Side-chain swaps in a nanobody against a disks large-associated protein

A phenylalanine, flanked by a glycine, a leucine and a methionine, marked a largely helical site on the disks large-associated protein 4-like from Macrobrachium. The binder was a nanobody of 124 residues. All complexes were modelled and all binding outcomes predicted from them, with nothing measured.

Target sequence: METRTKEIEQEKDGSLFLRIVEKEVTELRELINTAESDLGTFGDQVSEEVQGKVLAAIGKARLLSSQKIEQFRGLCQQNIDGPKGDEPAIIAADLAGFWDMVSIQVDNVRQLFKEVGDLKNKG

Starting nanobody: QVQLQESGGGLVQAGGSLRLSCTVSGRIPSDSDMGWFRQAAGKGREFVAAMEWDDGETYHTDSVKGRFTISKDSAKNTMYLQMNSLKPEDTAVYYCAHLSISSEDSGGKSHLNWGQGTQVTVSS

Predicted starting complex, target first:
Amino acid sequence: METRTKEIEQEKDGSLFLRIVEKEVTELRELINTAESDLGTFGDQVSEEVQGKVLAAIGKARLLSSQKIEQFRGLCQQNIDGPKGDEPAIIAADLAGFWDMVSIQVDNVRQLFKEVGDLKNKG
Amino acid sequence: QVQLQESGGGLVQAGGSLRLSCTVSGRIPSDSDMGWFRQAAGKGREFVAAMEWDDGETYHTDSVKGRFTISKDSAKNTMYLQMNSLKPEDTAVYYCAHLSISSEDSGGKSHLNWGQGTQVTVSS
């Protein structure tokens, strides 16, 4: 028998957001790996325009993972650790706001990969 | 330390326009994001729009896309939010924010600074 705990829905904190981030990074890595494999397999069978868009999508996904998401991880850790000295606290609402910003950029990158996938099927 | 001061809020009729300004004191690092967030009464802070300070690339939440435009004047160290076709649901305190993390800096420490906020009220 499964034990069920009913809790009032809570604000996402730094620990929860770190788990959300890991899922997003894994998905971005999969998209990058697929696109790189496709370039190696089909790169010379599609136009230079399509190749350029694939390379751009890969580049944006890598930059997003290495900079924006790492910046957000830093905020998550500051929330977990609490304020130091005179620094303002990073609260759950701050994290929610910045995650909205980051997630829009993640979705834009996913859309780029989807568009280039559609284009290479016609090539 | 970066300090932020918003201005340009006020009362406006639905369909109207306002332009918010965020003046920054101090040097803005090139790896900074600058952005606008808003908080309606009884709600958490919501992302509105942001700009990568170095290259000027912009991002907007879906509900404001096409209506709000973020821009900058680097010489005046000022970021703007042009808000057109305002709706009652845009009513909120609008905050300017600065986030800076250098991948080259030790520890990956984030610097998040908020302005004091400026009230925007859109009446029907």
């Amino acid at each position: 028998m499964e034990t069920r705990t009913k809790e009032i829905e809570q604000e996402k904190d730094g620990s929860l957001f770190l788990r959300i981030v890991e899922k997003e990074v894994t998905e971005l890595r999969e998209l990058i790996n697929t696109a790189e494999s496709d370039l190696g397999t089909f790169g010379d069978q599609v136009s230079e325009e399509v190749q350029g868009k694939v390379l751009a999508a890969i580049g944006k996904a890598r930059l997003l993972s290495s900079q924006k998401i790492e910046q957000f991880r830093g905020l998550c850790q500051q929330n977990i650790d609490g304020p130091k000295g005179d620094e303002p606290a990073i609260i759950a609402a701050d994290l929610a706001g910045f995650w909205d910003m980051v997630s829009i950029q993640v979705d834009n990158v996913r859309q780029l990969f989807k568009e280039v996938g559609d284009l290479k099927n016609k090539g | 330390q970066v300090q932020l001061q918003e201005s340009g809020g006020g009362l406006v009729q639905a369909g109207g326009s306002l332009r918010l300004s965020c003046t920054v004191s101090g040097r803005i690092p090139s790896d900074s994001d600058m952005g606008w967030f808003r908080q309606a009464a009884g709600k958490g802070r919501e992302f509105v729009a942001a700009m990568e300070w170095d290259d000027g690339e912009t991002y907007h939440t879906d509900s404001v896309k096409g209506r709000f435009t973020i821009s900058k004047d680097s010489a005046k160290n000022t970021m703007y939010l042009q808000m057109n076709s305002l709706k009652p649901e845009d009513t909120a305190v609008y905050y300017c924010a600065h986030l800076s993390i250098s991948s080259e800096d030790s520890g990956g420490k984030s610097h998040l600074n908020w302005g004091q906020g400026t009230q925007v009220t859109v009446s029907s």

Residues were numbered sequentially along each chain, without an antibody scheme. The starting design had no reliable placement on the target. Each mutant was made from the best design so far and compared with it.

The swap E57N, in CDR2, was predicted to be harmful. It replaced a negative charge with a shorter, neutral amide. Neither version could be placed reliably, so no contact explained the drop.

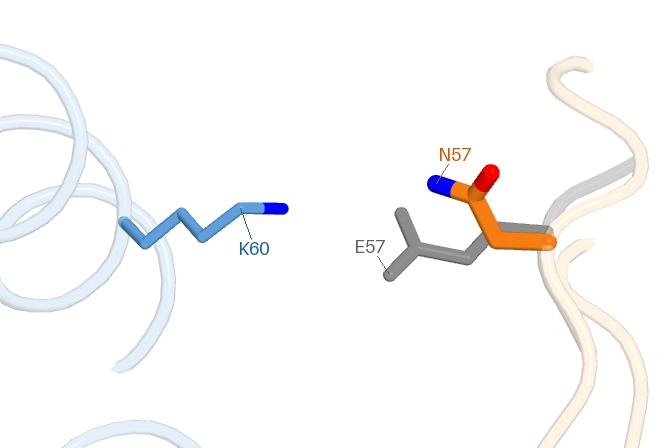
E57N near target K60, with the old side chain gray, the new one orange and the target blue. Each close-up shows one of several predicted models, with close polar atoms joined by dashes; the text follows the consensus of the predictions, so the two can differ.

A mutant combining Y59H in CDR2 with K109Y and L112W in CDR3 scored below the starting design. It removed a positive charge and added aromatic bulk to CDR3, but its binding position remained uncertain, and no single swap could be blamed.

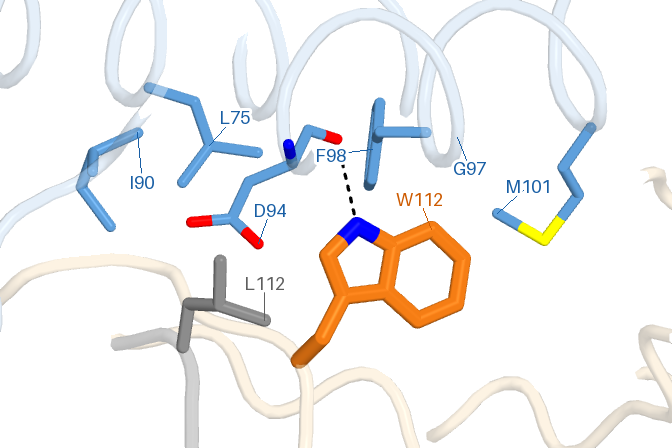
L112W with target L75, I90, F98 and M101.

D33Y, A50P and L99F, one swap in each CDR, were together disfavored by the calculation. They introduced two rings and a proline, which restricts the backbone. Again there was no dependable interface to interpret.

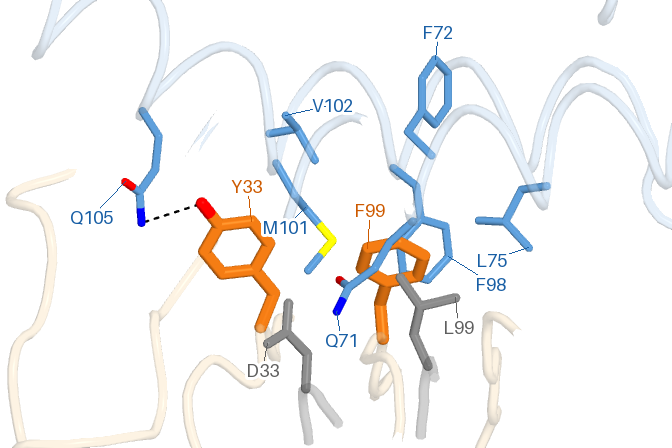
L99F and D33Y with target Q71, L75, F98 and M101.

G108S, in CDR3, was predicted to be harmless. Serine added a small polar group where glycine had allowed a flexible backbone, but it found no lasting partner on the target and was not kept.

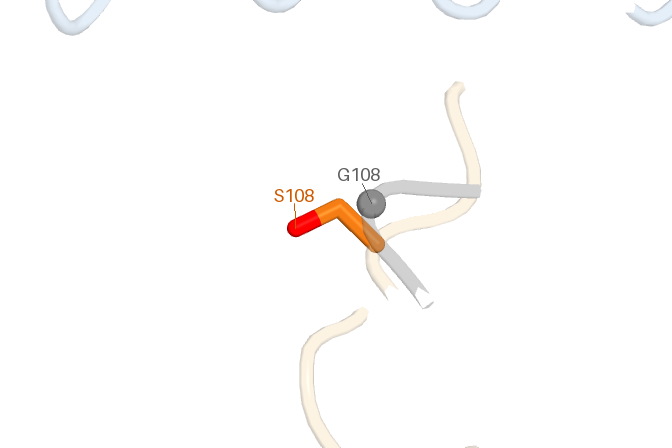
G108S, with no target residue close enough to be drawn.

Y59H on its own left computed binding about level. The histidine lay against target Q105, whereas the tyrosine had had no trustworthy placement. This contact brought no evident advantage, and the starting design remained the best design so far.

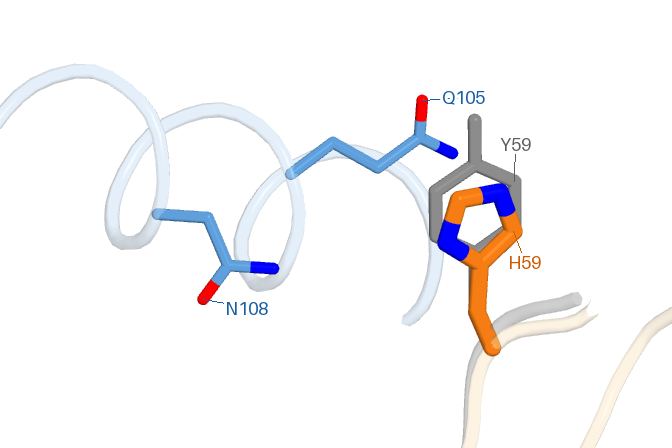
Y59H with target Q105 and N108.

With D31N in CDR1 and I101L and S110T in CDR3, computed binding went up sharply. The nanobody now took a defined position. Its T110 rested against target Q71, G74 and L75, formed a hydrogen bond to the backbone of Q71, and used its own backbone to bond with target Q78. Binder L101 lay along target Q67 and Q71, while N31 made no consistent contact. Threonine plausibly suited the shallow surface beside a helical glycine, offering both a hydroxyl and a methyl group. The contacts pointed to CDR3, although the swaps were not separated here. All three were carried forward.

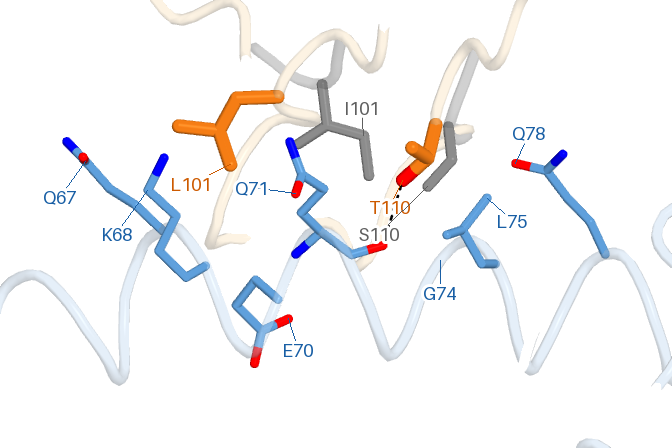
S110T and I101L with target Q67, Q71, G74, L75 and Q78.

The CDR3 mutant S100A scored about the same as this new design. Serine and alanine both only grazed target Q71, suggesting that the hydroxyl contributed little. Binder D33 gained contact with target K68 without clear benefit, and the serine was retained.

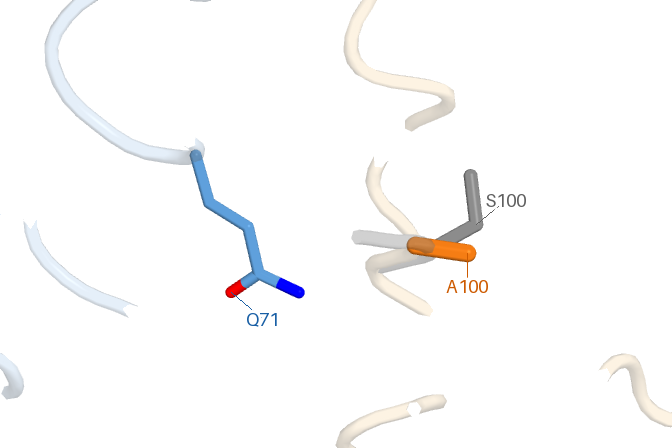
S100A beside target Q71.

Combining L101I, T110N and L112K in CDR3 made the nanobody far less likely to bind, by the model. N110 lost the threonine's contacts, and K112 gave up the leucine's hold on target L75, I90 and F98, a nonpolar patch probably ill suited to a charge. I101 made only a backbone hydrogen bond with target Q71. The nanobody shifted, and its F37, F47 and A50 lost contact with target G97, D100 and M101, respectively. A new salt bridge from binder E52 to target K60 did not compensate.

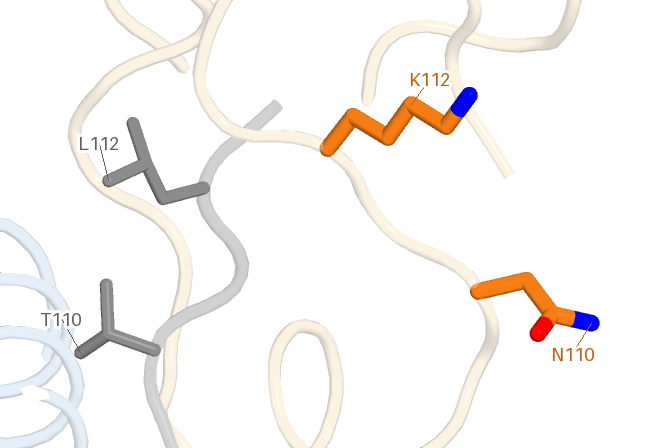
T110N and L112K, with the old binder laid onto the new pose and no target residue near enough to be drawn.

L101V alone was predicted to be very harmful. Leucine had reached target Q67 and Q71, but with valine the complex was no longer well defined. Valine is shorter and, like the original isoleucine, branches next to the backbone, so this position seemed to depend on leucine's shape as well as its nonpolar character.

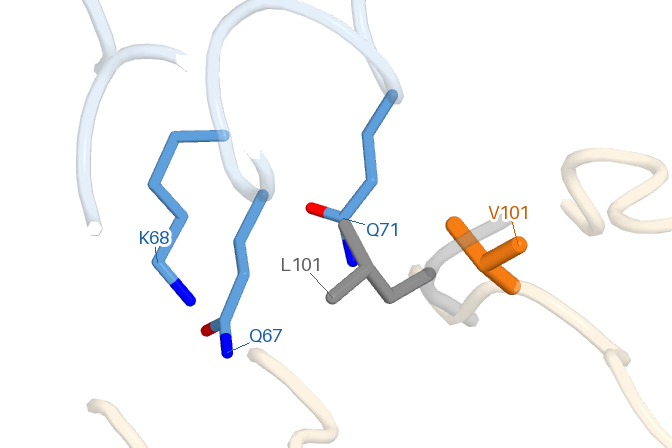
L101V with target Q67, K68 and Q71.

The calculation strongly disfavored L112M. Methionine kept contact with target F98 and reached G97, but left L75 and I90. The nanobody moved, bringing its D33, F37 and L99 against target M101 and breaking the salt bridge between its framework R45 and target D94. Leucine's branched tip may have fixed the loop on this patch in a way that a flexible, unbranched chain could not.

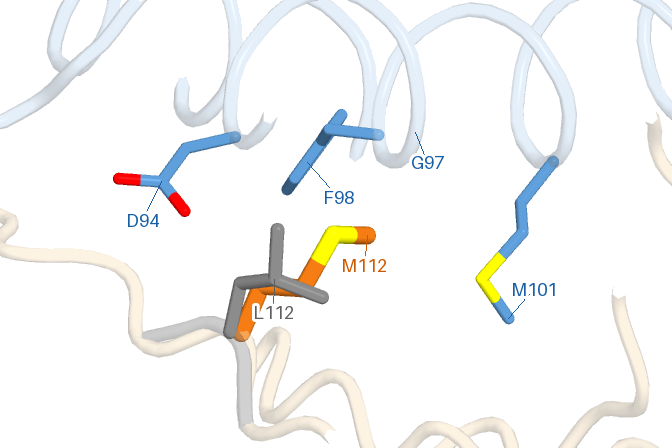
L112M with target D94, G97, F98 and M101, the old binder laid onto the new pose.

G108K was predicted to be helpful. The glycine had made no persistent contact, and the lysine only brushed target S66. Binder D33 settled against target K68, but it had done so with S100A too, without a gain. The contacts therefore did not explain the improvement. This mutant became the best design so far.

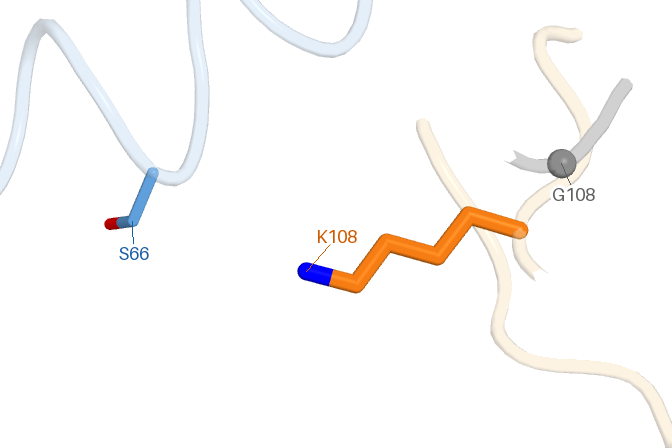
G108K beside target S66.

A50K and Y59L in CDR2, together with L101F, scored far below that design. K50 still touched target M101, as alanine had, but put a positive charge near target K68, whose salt bridge with binder E52 disappeared. L59 kept the tyrosine's contacts with target I104 and Q105 but lacked its hydrogen bond to Q105. F101 touched target Q71 and no longer reached E70. Charge repulsion was a plausible cause, though any of the swaps could have contributed.

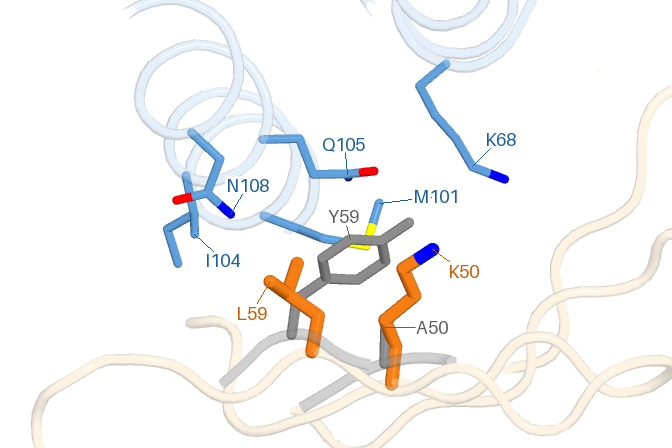
Y59L and A50K with target K68, M101, I104 and Q105.

Computed binding went down steeply with the CDR3 swaps L99R, T110V and L112Y, and the nanobody lost its defined position. Both leucines had covered target L75 and F98, where a charged arginine and a larger tyrosine probably fitted poorly. Valine preserved threonine's shape but had no hydroxyl to offer the backbone of target Q71. These effects could not be separated.

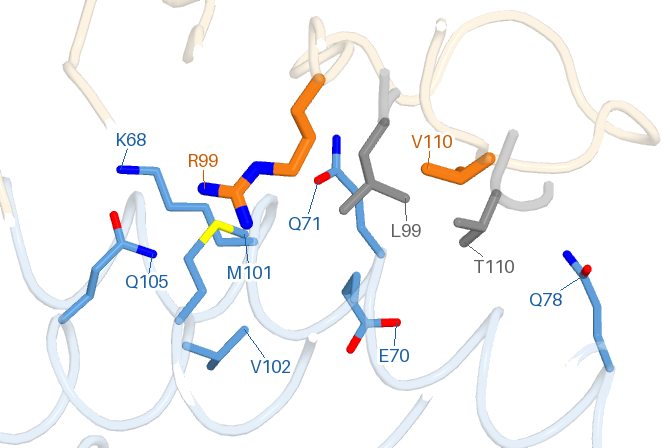
T110V and L99R with target K68, Q71, Q78 and M101.

The single mutant T110L was much less likely to bind, by the model. Threonine's hydrogen bonds to target Q71 and Q78 gave way to an uncertain placement. Leucine is bulkier and has no hydrogen-bonding side chain, and either difference may have mattered so close to the target helix.

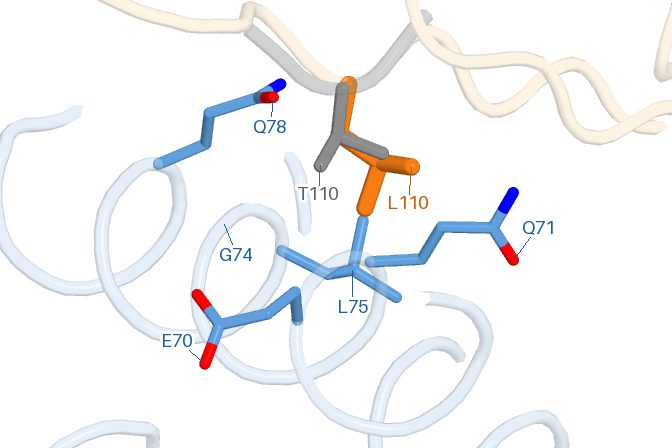
T110L with target Q71, G74, L75 and Q78.

L99F by itself was strongly disfavored by the calculation. The ring stayed on target F98 but exchanged L75 for K68 and M101. In the binder framework, F37 lost target F98, F47 lost target G97, and R45 lost its backbone hydrogen bond to target D94. New contacts, including binder Y59 with target M101, did not offset this. The larger ring appeared to disturb the fit of its neighbors around the target's phenylalanine.

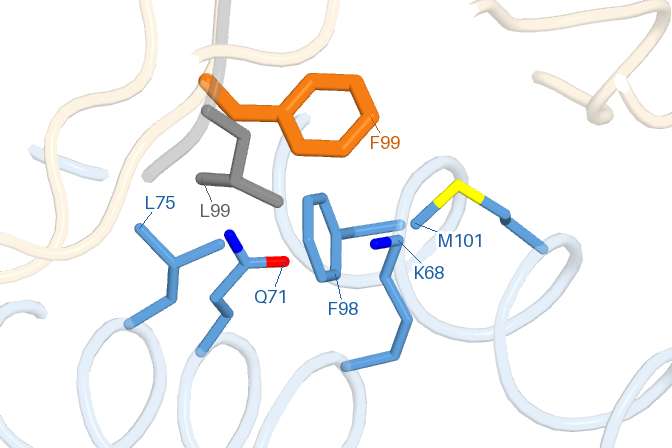
L99F with target K68, L75, F98 and M101.

The combination of D33E, Y59P and L99F was predicted to be highly harmful. E33 preserved the salt bridge with target K68, but P59 lost the tyrosine's contacts with target I104 and Q105, and F99 again left target L75 for M101. The nanobody shifted, bringing its W114 to target D94 while losing the same framework contacts as with L99F alone. That swap may have been enough to cause the drop, so the cost of the others was unclear.

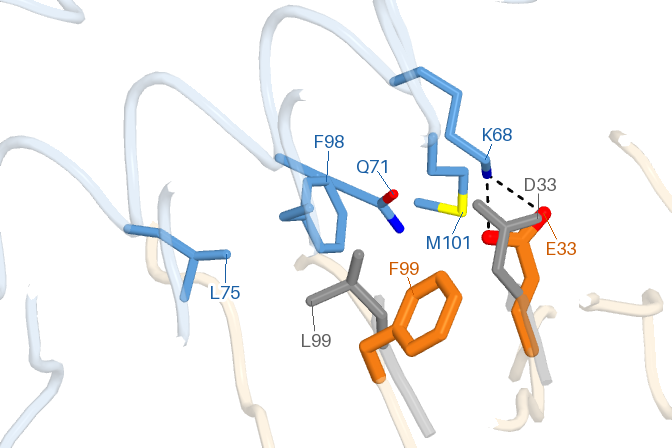
L99F and D33E with target K68, L75, F98 and M101.

The mutant carrying Y59L, L99W and T110Q scored far below the best design so far. L59 touched only target Q105, without a hydrogen bond. W99 met target F98 and M101 but not L75, and binder F37 and R45 again lost contacts, consistent with crowding by a ring at position 99. Q110 kept most of threonine's contacts but not its bond to the backbone of target Q71. Each swap thus gave something up, and none could be singled out.

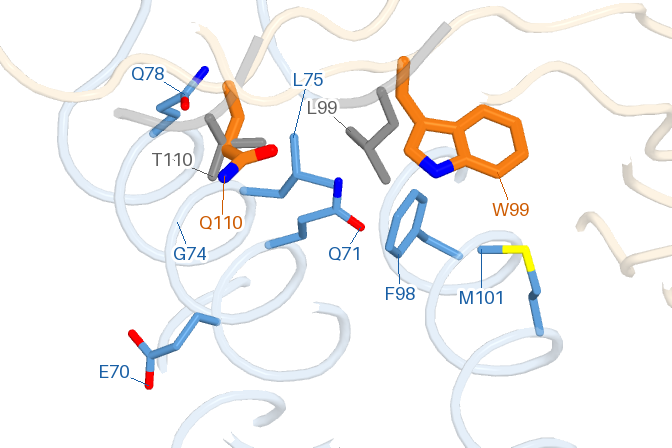
T110Q and L99W with target Q71, L75, Q78, F98 and M101.

The best design overall carried D31N, I101L, G108K and S110T. It scored far above the starting nanobody, and its interface was predicted with confidence.

Final nanobody: QVQLQESGGGLVQAGGSLRLSCTVSGRIPSNSDMGWFRQAAGKGREFVAAMEWDDGETYHTDSVKGRFTISKDSAKNTMYLQMNSLKPEDTAVYYCAHLSLSSEDSGKKTHLNWGQGTQVTVSS

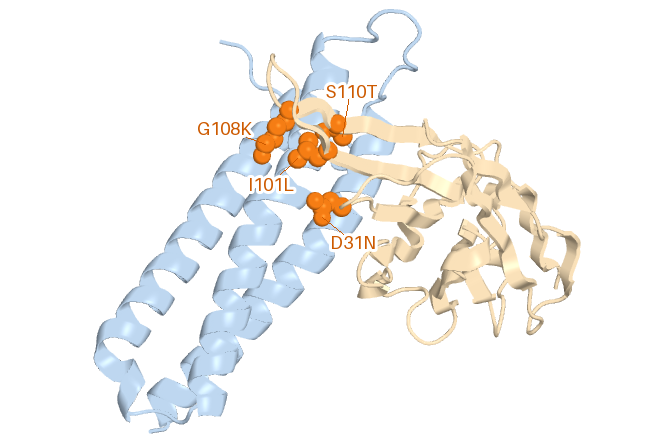
The final complex, with the target pale blue, the binder pale orange and the side chains that differ from the start as orange spheres.

For this target, the predictions favored a closely fitted CDR3: leucines at binder positions 99 and 112 over target L75 and F98, a leucine at 101 beside target Q71, and a compact, hydrogen-bonding threonine at 110 against the helix near target G74. Lysine was preferred at binder position 108, for no clear structural reason.

Around that loop, the modelled interface used the framework aromatics F37, F47 and W114 and the small A50 to cover the target helix from G97 to I104, while binder Y59 hydrogen-bonded to target Q105. Salt bridges joined binder D33 and E52 to target K68, binder E57 to target K60, binder R45 to target D94, and binder K109 to target E87. Most of these supporting residues were never tested singly.

The clearest things to avoid, each predicted to be costly alone, were phenylalanine at binder position 99, valine at 101, leucine at 110 and methionine at 112. The combined mutants argued more tentatively against a positive charge at binder position 50, near target K68, and against charges facing the nonpolar patch. On that patch the calculation favored leucine's particular shape, and hydrophobicity alone was not enough.